Scientist: What is the target?

Colleague: It is shikimate kinase from an unclassified Helicobacter, an enzyme that phosphorylates shikimate on the route to aromatic amino acids.

Scientist: Here are the starting sequences.

Target: MSNNIVLIGFMGAGKTTIGREVAKLCNSMLFDTDKMIEANYDMSVNEIFGRFGEEYFRECEVNLCNFIRDNVKNAVISTGGGIPMRYNLKKLGVVFYLKAPLEALIERVEDDTINMRPLFSRFEIIGDLYNDRIREYEVQADYIINALDDISEISNKIYSYIKGN

Binder, a 79-residue miniprotein: MKKRIVQQLFLSLDDDGKKFEATVQTFEQPEDADPEDQESKELLDVENMKLTKKELKKFLKDAEKKYGDDVPFLIRFVR

Structure prediction before any mutation:
């Protein structure tokens, strides 16, 4: 039995930051799927995407998820935001969706006095990407957590769910 | 064989959402190649940045002035 805690959610939702705190609370280890892939290639995810293409990167993600399913137990897994579109993460453990509206995630970015919405209207693809994914995040979630709460509140809530089971 | 220059901006957010992670790749490929054909791409340059909202806005405006409409500038959100 894998007993992993699996964090899902859109980019910027704090999966690795929260995962680190949950791992501390559980006296466990954090596995970040993006960092593991980057380590194998000695490249950033952006570089892998650009050099080898999206489909190649998604295959790397699926292969890593299969490795985690078969070999990793009692860990905290921070997952890349696109993984749920290609892999059923319930196979890895108990899934927590760190949910926030797209607008709130964009507003977190430093320099809050600058409104990015007029600029991002030229790049509607982030909105389309977000909308394409949120249904699947909800389908795969065992629990949905408000990503806008304080880090300690989120981490303690996740910990309490795990201890209560 | 005619070739084209293409720029792609791969953009994502830091895990805690404080900065944009940006990578600009400049590559060359045959003009008639499928834009998604990775084997036809010849990578010419890679630039990695972590940017605030203000810095990203400035970068995009500077790129728009430098390249205009003659060089495709593709933006992709990654992750």
């Amino acid at each position: 039995m894998s007993n992993n805690i699996v964090l899902i959610g859109f980019m910027g939702a704090g999966k690795t930051t929260i995962g680190r705190e949950v791992a501390k609370l559980c006296n466990s280890m954090l596995f970040d799927t993006d960092k593991m892939i980057e380590a194998n290639y000695d490249m950033s995810v952006n570089e892998i995407f650009g050099r080898f293409g999206e489909e190649y990167f998604r295959e790397c993600e699926v292969n890593l998820c299969n490795f985690i399913r078969d070999n990793v137990k009692n860990a905290v897994i921070s997952t890349g935001g696109g993984i749920p579109m290609r892999y059923n993460l319930k196979k890895l453990g108990v899934v927590f969706y760190l949910k926030a509206p797209l607008e709130a995630l964009i507003e977190r970015v430093e320099d809050d006095t600058i409104n990015m919405r007029p600029l991002f209207s030229r790049f509607e693809i982030i909105g389309d990407l977000y909308n394409d994914r949120i249904r699947e995040y909800e389908v795969q979630a065992d629990y949905i957590i408000n990503a806008l709460d304080d880090i300690s509140e989120i981490s303690n809530k996740i910990y309490s769910y795990i201890k209560g089971n | 064989m005619k070739k084209r220059i293409v720029q792609q901006l791969f953009l994502s957010l830091d895990d805690d959402g404080k900065k944009f992670e940006a990578t600009v790749q400049t590559f060359e490929q045959p003009e008639d190649a499928d834009p998604e054909d990775q084997e036809s791409k010849e990578l010419l340059d890679v630039e990695n940045m972590k940017l605030t909202k203000k810095e990203l806005k400035k970068f995009l405006k500077d790129a728009e002035k430098k390249y205009g409409d003659d060089v495709p500038f593709l933006i992709r959100f990654v992750r």

Where does the binder sit?

Colleague: It spans the target's loop and helix start from Met11 to Thr17, a helical region around Asn46, and a run of helices and loops from about Glu107 to Arg133. All the structures and binding effects we discuss are computed predictions, not measurements.

Scientist: Take Thr23→Phe, on the binder's second strand. What happens?

Colleague: That swap is predicted to boost binding. Threonine touches only the target's Asn46, with which it forms a hydrogen bond. Phenylalanine gives up that bond but lies across Asn46, Glu47, Gly50 and Arg51. Glycine has no side chain, so it probably leaves room for a ring against the helix. The binder's Ser12 also gains a hydrogen bond to Asn46. This becomes the working design.

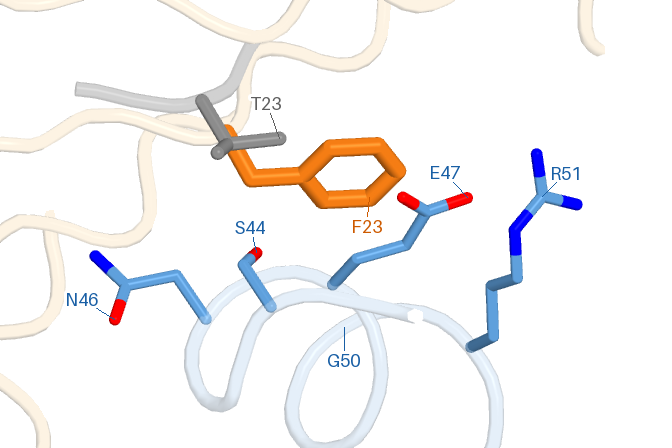
Thr23→Phe is shown with the old side chain in gray, the new one in orange, and the target's Ser44, Asn46, Glu47, Gly50 and Arg51 in blue. The close-ups each come from a single predicted structure, whose polar contacts are dashed; only those that persist from model to model count as bonds in the text.

Scientist: What about Lys19→Glu/Phe23→Thr?

Colleague: The modelled interaction gets weaker. Lys19, in a binder loop, only grazes the target's Val109 and Glu110, and glutamate finds no lasting partner. Thr23 recovers its hydrogen bond to Asn46 but gives up the ring's wider coverage. The binder also shifts position, and its Ser12 loses the bond to Asn46. Losing the ring is a plausible cause, though this candidate cannot separate the swaps. Neither is kept.

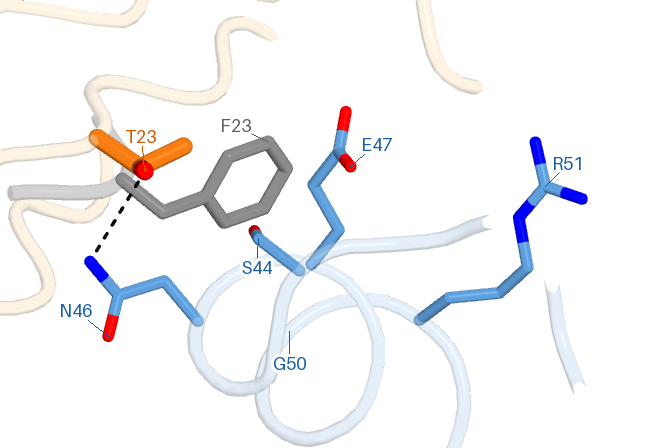
Phe23→Thr is shown with the target's Ser44, Asn46, Glu47, Gly50 and Arg51.

Scientist: How does Pro72→Val/Phe77→Trp do, with both swaps on the fourth strand?

Colleague: Predicted affinity rises. Pro72 has no steady contact, whereas valine reaches the target's Phe120. Phe77 rests against the target's Met11, Ile125 and Ile126. Tryptophan keeps Met11 and Ile126, trades Ile125 for Glu124 and Leu129, and forms hydrogen bonds with Glu124, including one to its backbone. An indole offers both a broad nonpolar face and an NH donor, which may suit this largely hydrophobic patch. Removing proline may also help the strand settle, as the backbone of the binder's Phe73 now bonds to the target's Ser121. Either swap could be responsible, and both join the working design.

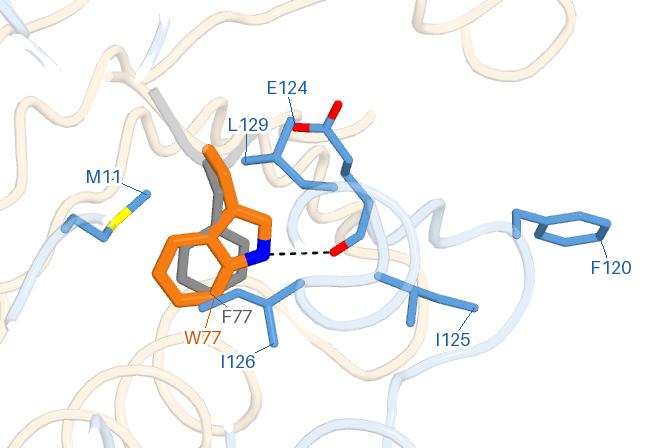
Phe77→Trp is shown among the target's Met11, Phe120, Glu124, Ile125, Ile126 and Leu129.

Scientist: And Ser12→Lys/Lys61→His?

Colleague: This candidate underperforms in silico. On the first strand, Ser12 trades its hydrogen bond to the target's Asn46 for a lysine salt bridge with Asp34 and contact with Val45. On the binder's helix, His61 hardly reaches the target's Met116, which Lys61 leans against. Meanwhile the binder's Arg79 changes partners, losing its own bridge to Asp34, and its Arg76 loses one to Glu54. The new lysine may simply displace an existing pairing, though the histidine could also contribute. Both are dropped.

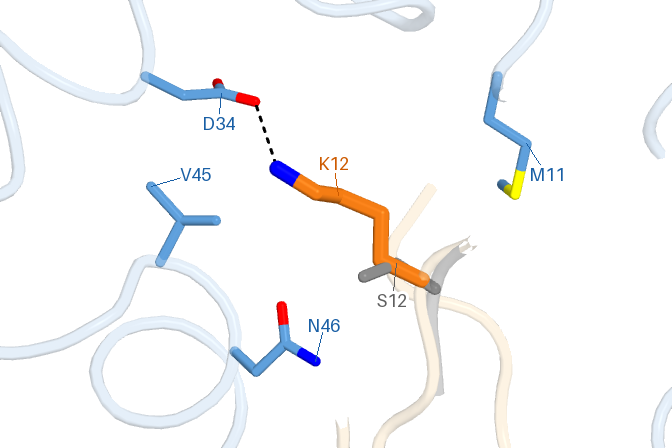
Ser12→Lys is shown with the target's Met11, Asp34, Val45 and Asn46.

Scientist: What does Phe10→Asn do on the first strand?

Colleague: Predicted binding is essentially unchanged. The ring's contacts with the target's Phe49 and Gly50 disappear, but the hydrogen bond from this position's backbone to Asn46 survives. The binder's Gln25 gains contact with Gly50 and a bond to its backbone, which may compensate. The working design keeps Phe10.

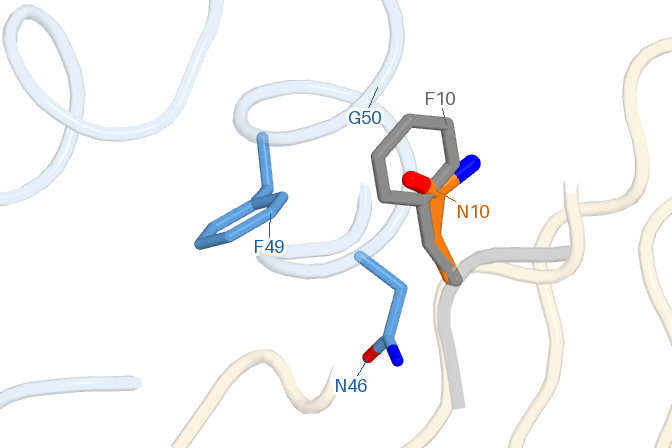
Phe10→Asn is shown beside the target's Asn46, Phe49 and Gly50.

Scientist: Suppose we make Gln25→Ile, on the second strand.

Colleague: The modelled interaction stays about the same. Glutamine and isoleucine both merely brush the target's Gly50, so a more hydrophobic side chain seems to have little to bury here. Gln25 stays.

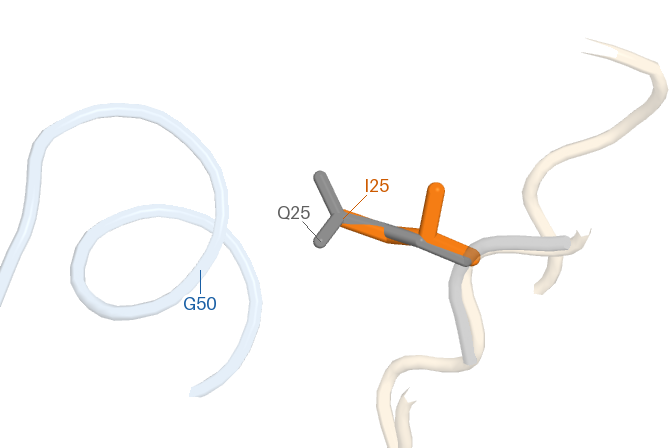
Gln25→Ile is shown near the target's Gly50.

Scientist: How about Phe23→Leu?

Colleague: It is predicted to impair binding. Leucine still meets the target's Asn46 and Glu47 but no longer covers Gly50 and Arg51. The hydrogen bonds from the binder's Asn48 to Ser44 and from its Phe73 to Ser121 also go. Being hydrophobic is apparently not enough at this position, where the ring's reach and flat shape seem to matter. Phenylalanine remains.

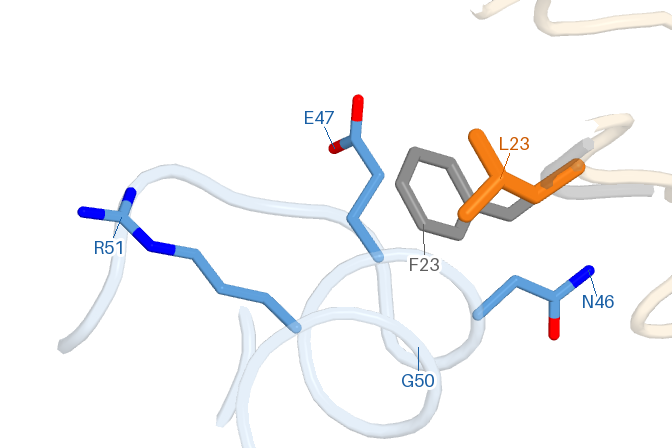
Phe23→Leu is shown against the target's Asn46, Glu47, Gly50 and Arg51.

Scientist: What comes of Leu13→Lys/Glu21→Lys, on the first and second strands?

Colleague: Predicted affinity falls. The direct contacts do not explain why: Lys13 touches the target's Met11 and Ile106 as leucine does, and position 21 keeps its backbone hydrogen bond to Asn46. Placing a charge beside nonpolar residues may be costly. Elsewhere, the binder's Asp15 loses a backbone bond to Ala13, and its Arg76 loses the salt bridge to Glu54. Neither swap can be singled out, and neither goes forward.

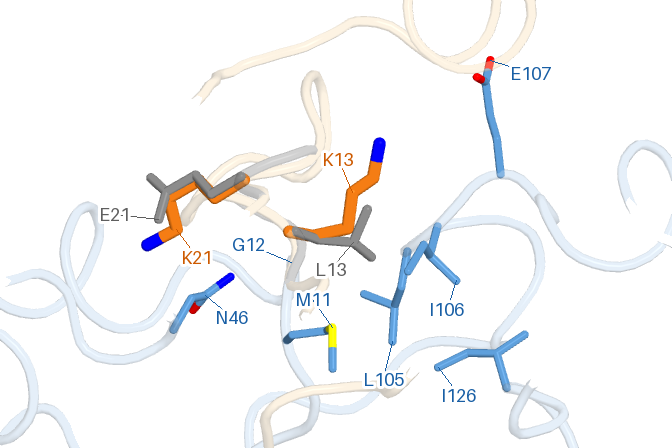
Leu13→Lys/Glu21→Lys is shown with the target's Met11, Gly12, Asn46, Leu105, Ile106, Glu107 and Ile126.

Scientist: What does Phe23→Thr do by itself?

Colleague: It is predicted to diminish binding. Like leucine, threonine touches the target's Asn46 and Glu47 while losing Gly50 and Arg51, and the binder's Asn48 again loses its bond to Ser44. With no second swap involved, this supports the inference that coverage of that helix is what favors phenylalanine. The working design is unchanged.

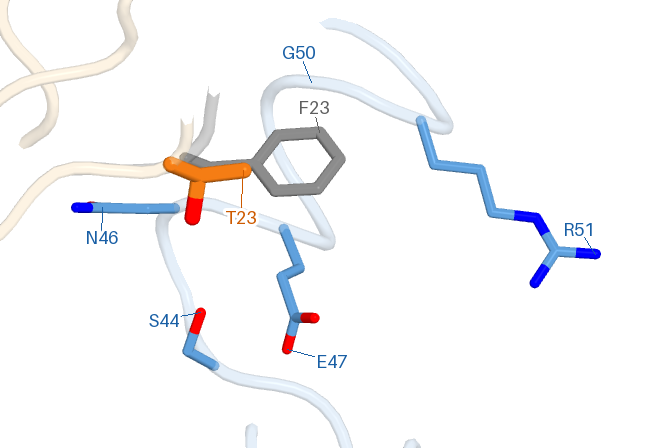
Phe23→Thr is shown alongside the target's Ser44, Asn46, Glu47, Gly50 and Arg51.

Scientist: And the pair Lys53→Leu/Val78→Leu?

Colleague: The modelled interaction weakens. Lys53, on the binder's helix, skims the target's Glu107 and Val109, while leucine skims only Val109. Near the binder's C-terminus, Leu78 meets the same Asn46 and Phe49 as valine. The clearer losses lie elsewhere: the binder's Phe10, Val72 and Phe73 give up their links to Asn46, Phe120 and Ser121, respectively. Removing a positive charge near acidic residues or adding bulk at 78 might be responsible, but the contacts do not settle it. Both swaps are set aside.

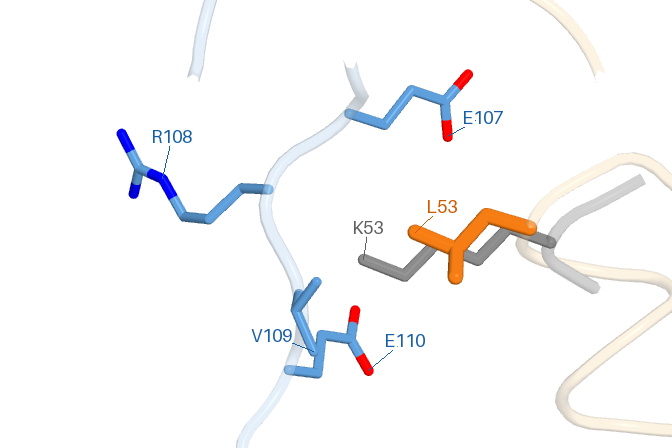
Lys53→Leu is shown near the target's Glu107, Arg108, Val109 and Glu110.

Scientist: Where does Ser12→Tyr leave us?

Colleague: It underperforms the working design in silico. Tyrosine reaches the target's Met11 but forfeits serine's hydrogen bond to Asn46, and the binder's Asp15 loses its backbone bond to Ala13. The lysine candidate loses the same Asn46 bond, which suggests that a small polar side chain fits here better than a large one. Ser12 is retained.

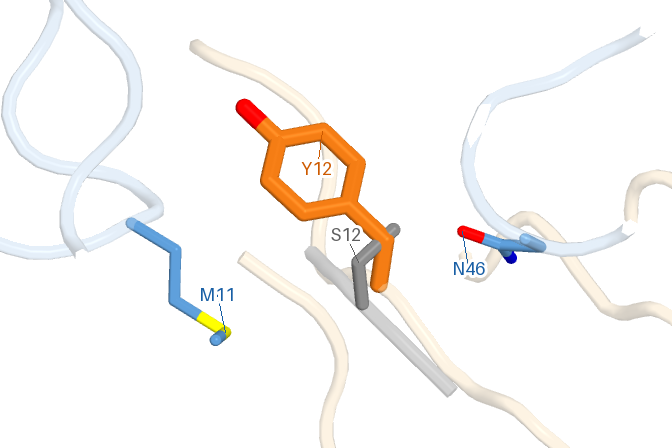
Ser12→Tyr is shown with the target's Met11 and Asn46.

Scientist: What about Glu21→Asn/Val72→Ser?

Colleague: There is no appreciable change in predicted affinity. Position 21 bonds to the target's Asn46 through its backbone, which asparagine does equally well. Ser72 only lightly touches Phe120 and Ser121, where valine sits against Phe120. That valine contact therefore looks dispensable, unless the swaps offset each other. We keep Glu21 and Val72.

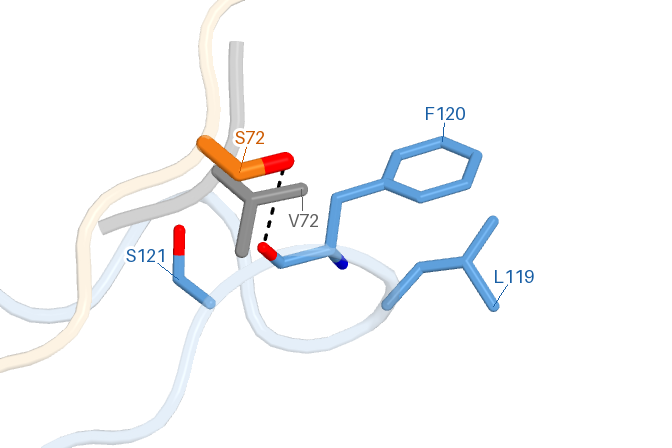
Val72→Ser is shown beside the target's Leu119, Phe120 and Ser121.

Scientist: How does Arg79→Asp fare, at the binder's C-terminus?

Colleague: The modelled interaction gets stronger. Arginine forms salt bridges with the target's Asp34 and Glu38 and touches Val45. Aspartate gives those up, forms a salt bridge with Arg133, and hydrogen-bonds to the backbones of Met11 and Gly81. Its own backbone keeps a bond to Arg133 and adds bonds to Arg58 and Gly82. Arginines and backbone NH groups are good partners for carboxylates, so this pocket probably suits a short acidic residue at the chain's end. Along the fourth strand, the binder's Phe73 and Ile75 take over contact with Phe120 from Val72. Asp79 enters the working design.

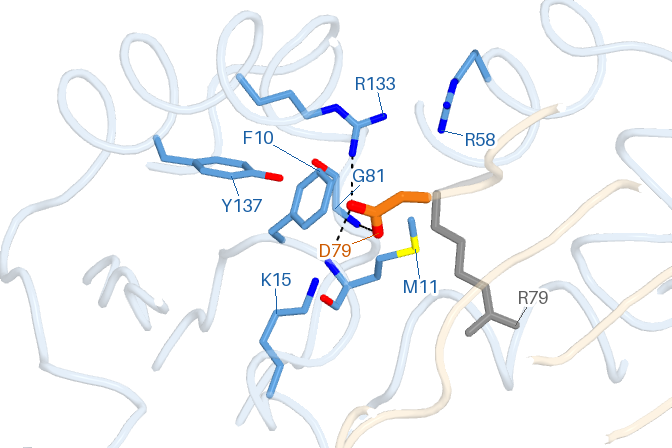
Arg79→Asp is shown among the target's Phe10, Met11, Lys15, Arg58, Gly81, Arg133 and Tyr137.

Scientist: What is the effect of Leu11→Met, on the first strand?

Colleague: The candidate performs about equally in silico. Either side chain makes only glancing contact with the target's Asn46, and the binder's neighboring Phe10 exchanges its backbone bond to Asn46 for simple contact. Position 11 seems peripheral to the interface, and leucine stays.

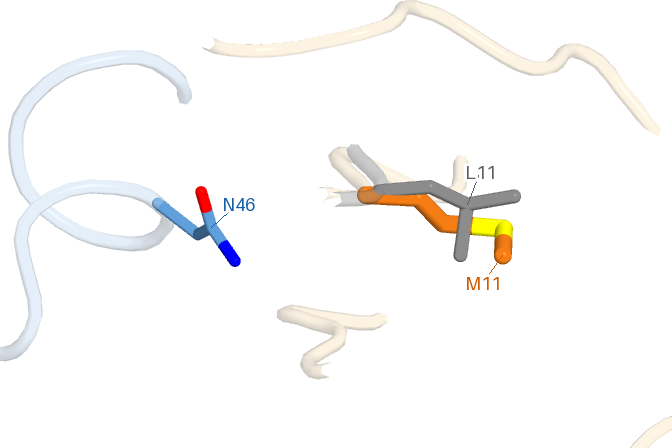
Leu11→Met is shown near the target's Asn46.

Scientist: And Phe23→Thr/Val72→Pro?

Colleague: Predicted affinity falls sharply. Thr23 hydrogen-bonds to the target's Asn46 but abandons Glu47, Gly50 and Arg51. Val72 has only faint contact with Leu119 and Ser121, and proline has nothing steady. The binder also loses the Ser12 bond to Asn46 and the Glu36 salt bridge to Arg122. Threonine alone is already unfavorable in the predictions. Proline, which lacks a backbone NH, may add to the cost by disturbing the fourth strand, but its share is not isolated. Neither swap is adopted.

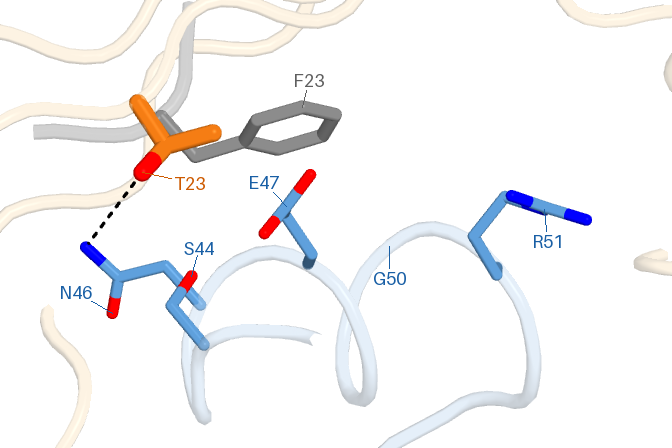
Phe23→Thr is shown next to the target's Ser44, Asn46, Glu47, Gly50 and Arg51.

Scientist: Which design comes out best overall?

Colleague: The one carrying Thr23→Phe/Pro72→Val/Phe77→Trp/Arg79→Asp. It far outperforms the starting design in silico, and its interface is predicted with confidence.

Its sequence is: MKKRIVQQLFLSLDDDGKKFEAFVQTFEQPEDADPEDQESKELLDVENMKLTKKELKKFLKDAEKKYGDDVVFLIRWVD

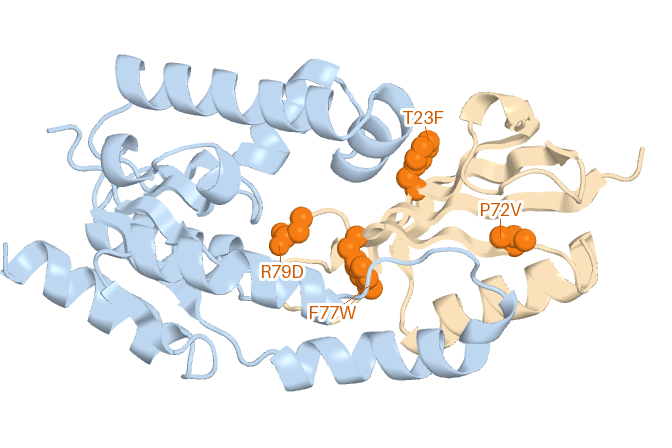
The whole final complex is shown with the target in pale blue, the binder in pale orange, and the side chains that differ from the start as orange spheres.

Scientist: So what does this target want from a binder?

Colleague: The predictions most clearly favor an aromatic ring at binder position 23, covering the target's helix from Asn46 to Arg51, and an aspartate at 79, engaging Arg133 and nearby backbone groups. They also favor a small hydrogen-bonding serine at 12, facing Asn46. Tryptophan at 77 fits against Met11, Glu124 and Ile126, although its predicted benefit appears only together with Val72.

Some unaltered binder residues also carry the modelled interface. Asp15 bonds to the target's backbone from Gly14 to Thr17, Ile75 pairs backbone to backbone with Arg122 and Glu124, and Arg76 forms salt bridges with Glu54 and Glu124.

The tested swaps at binder positions 10, 11 and 25 make little predicted difference. The predictions argue against smaller side chains at 23, large ones at 12 and arginine at 79. More tentatively, because these swaps come only in pairs, they discourage lysine at 13 and proline at 72.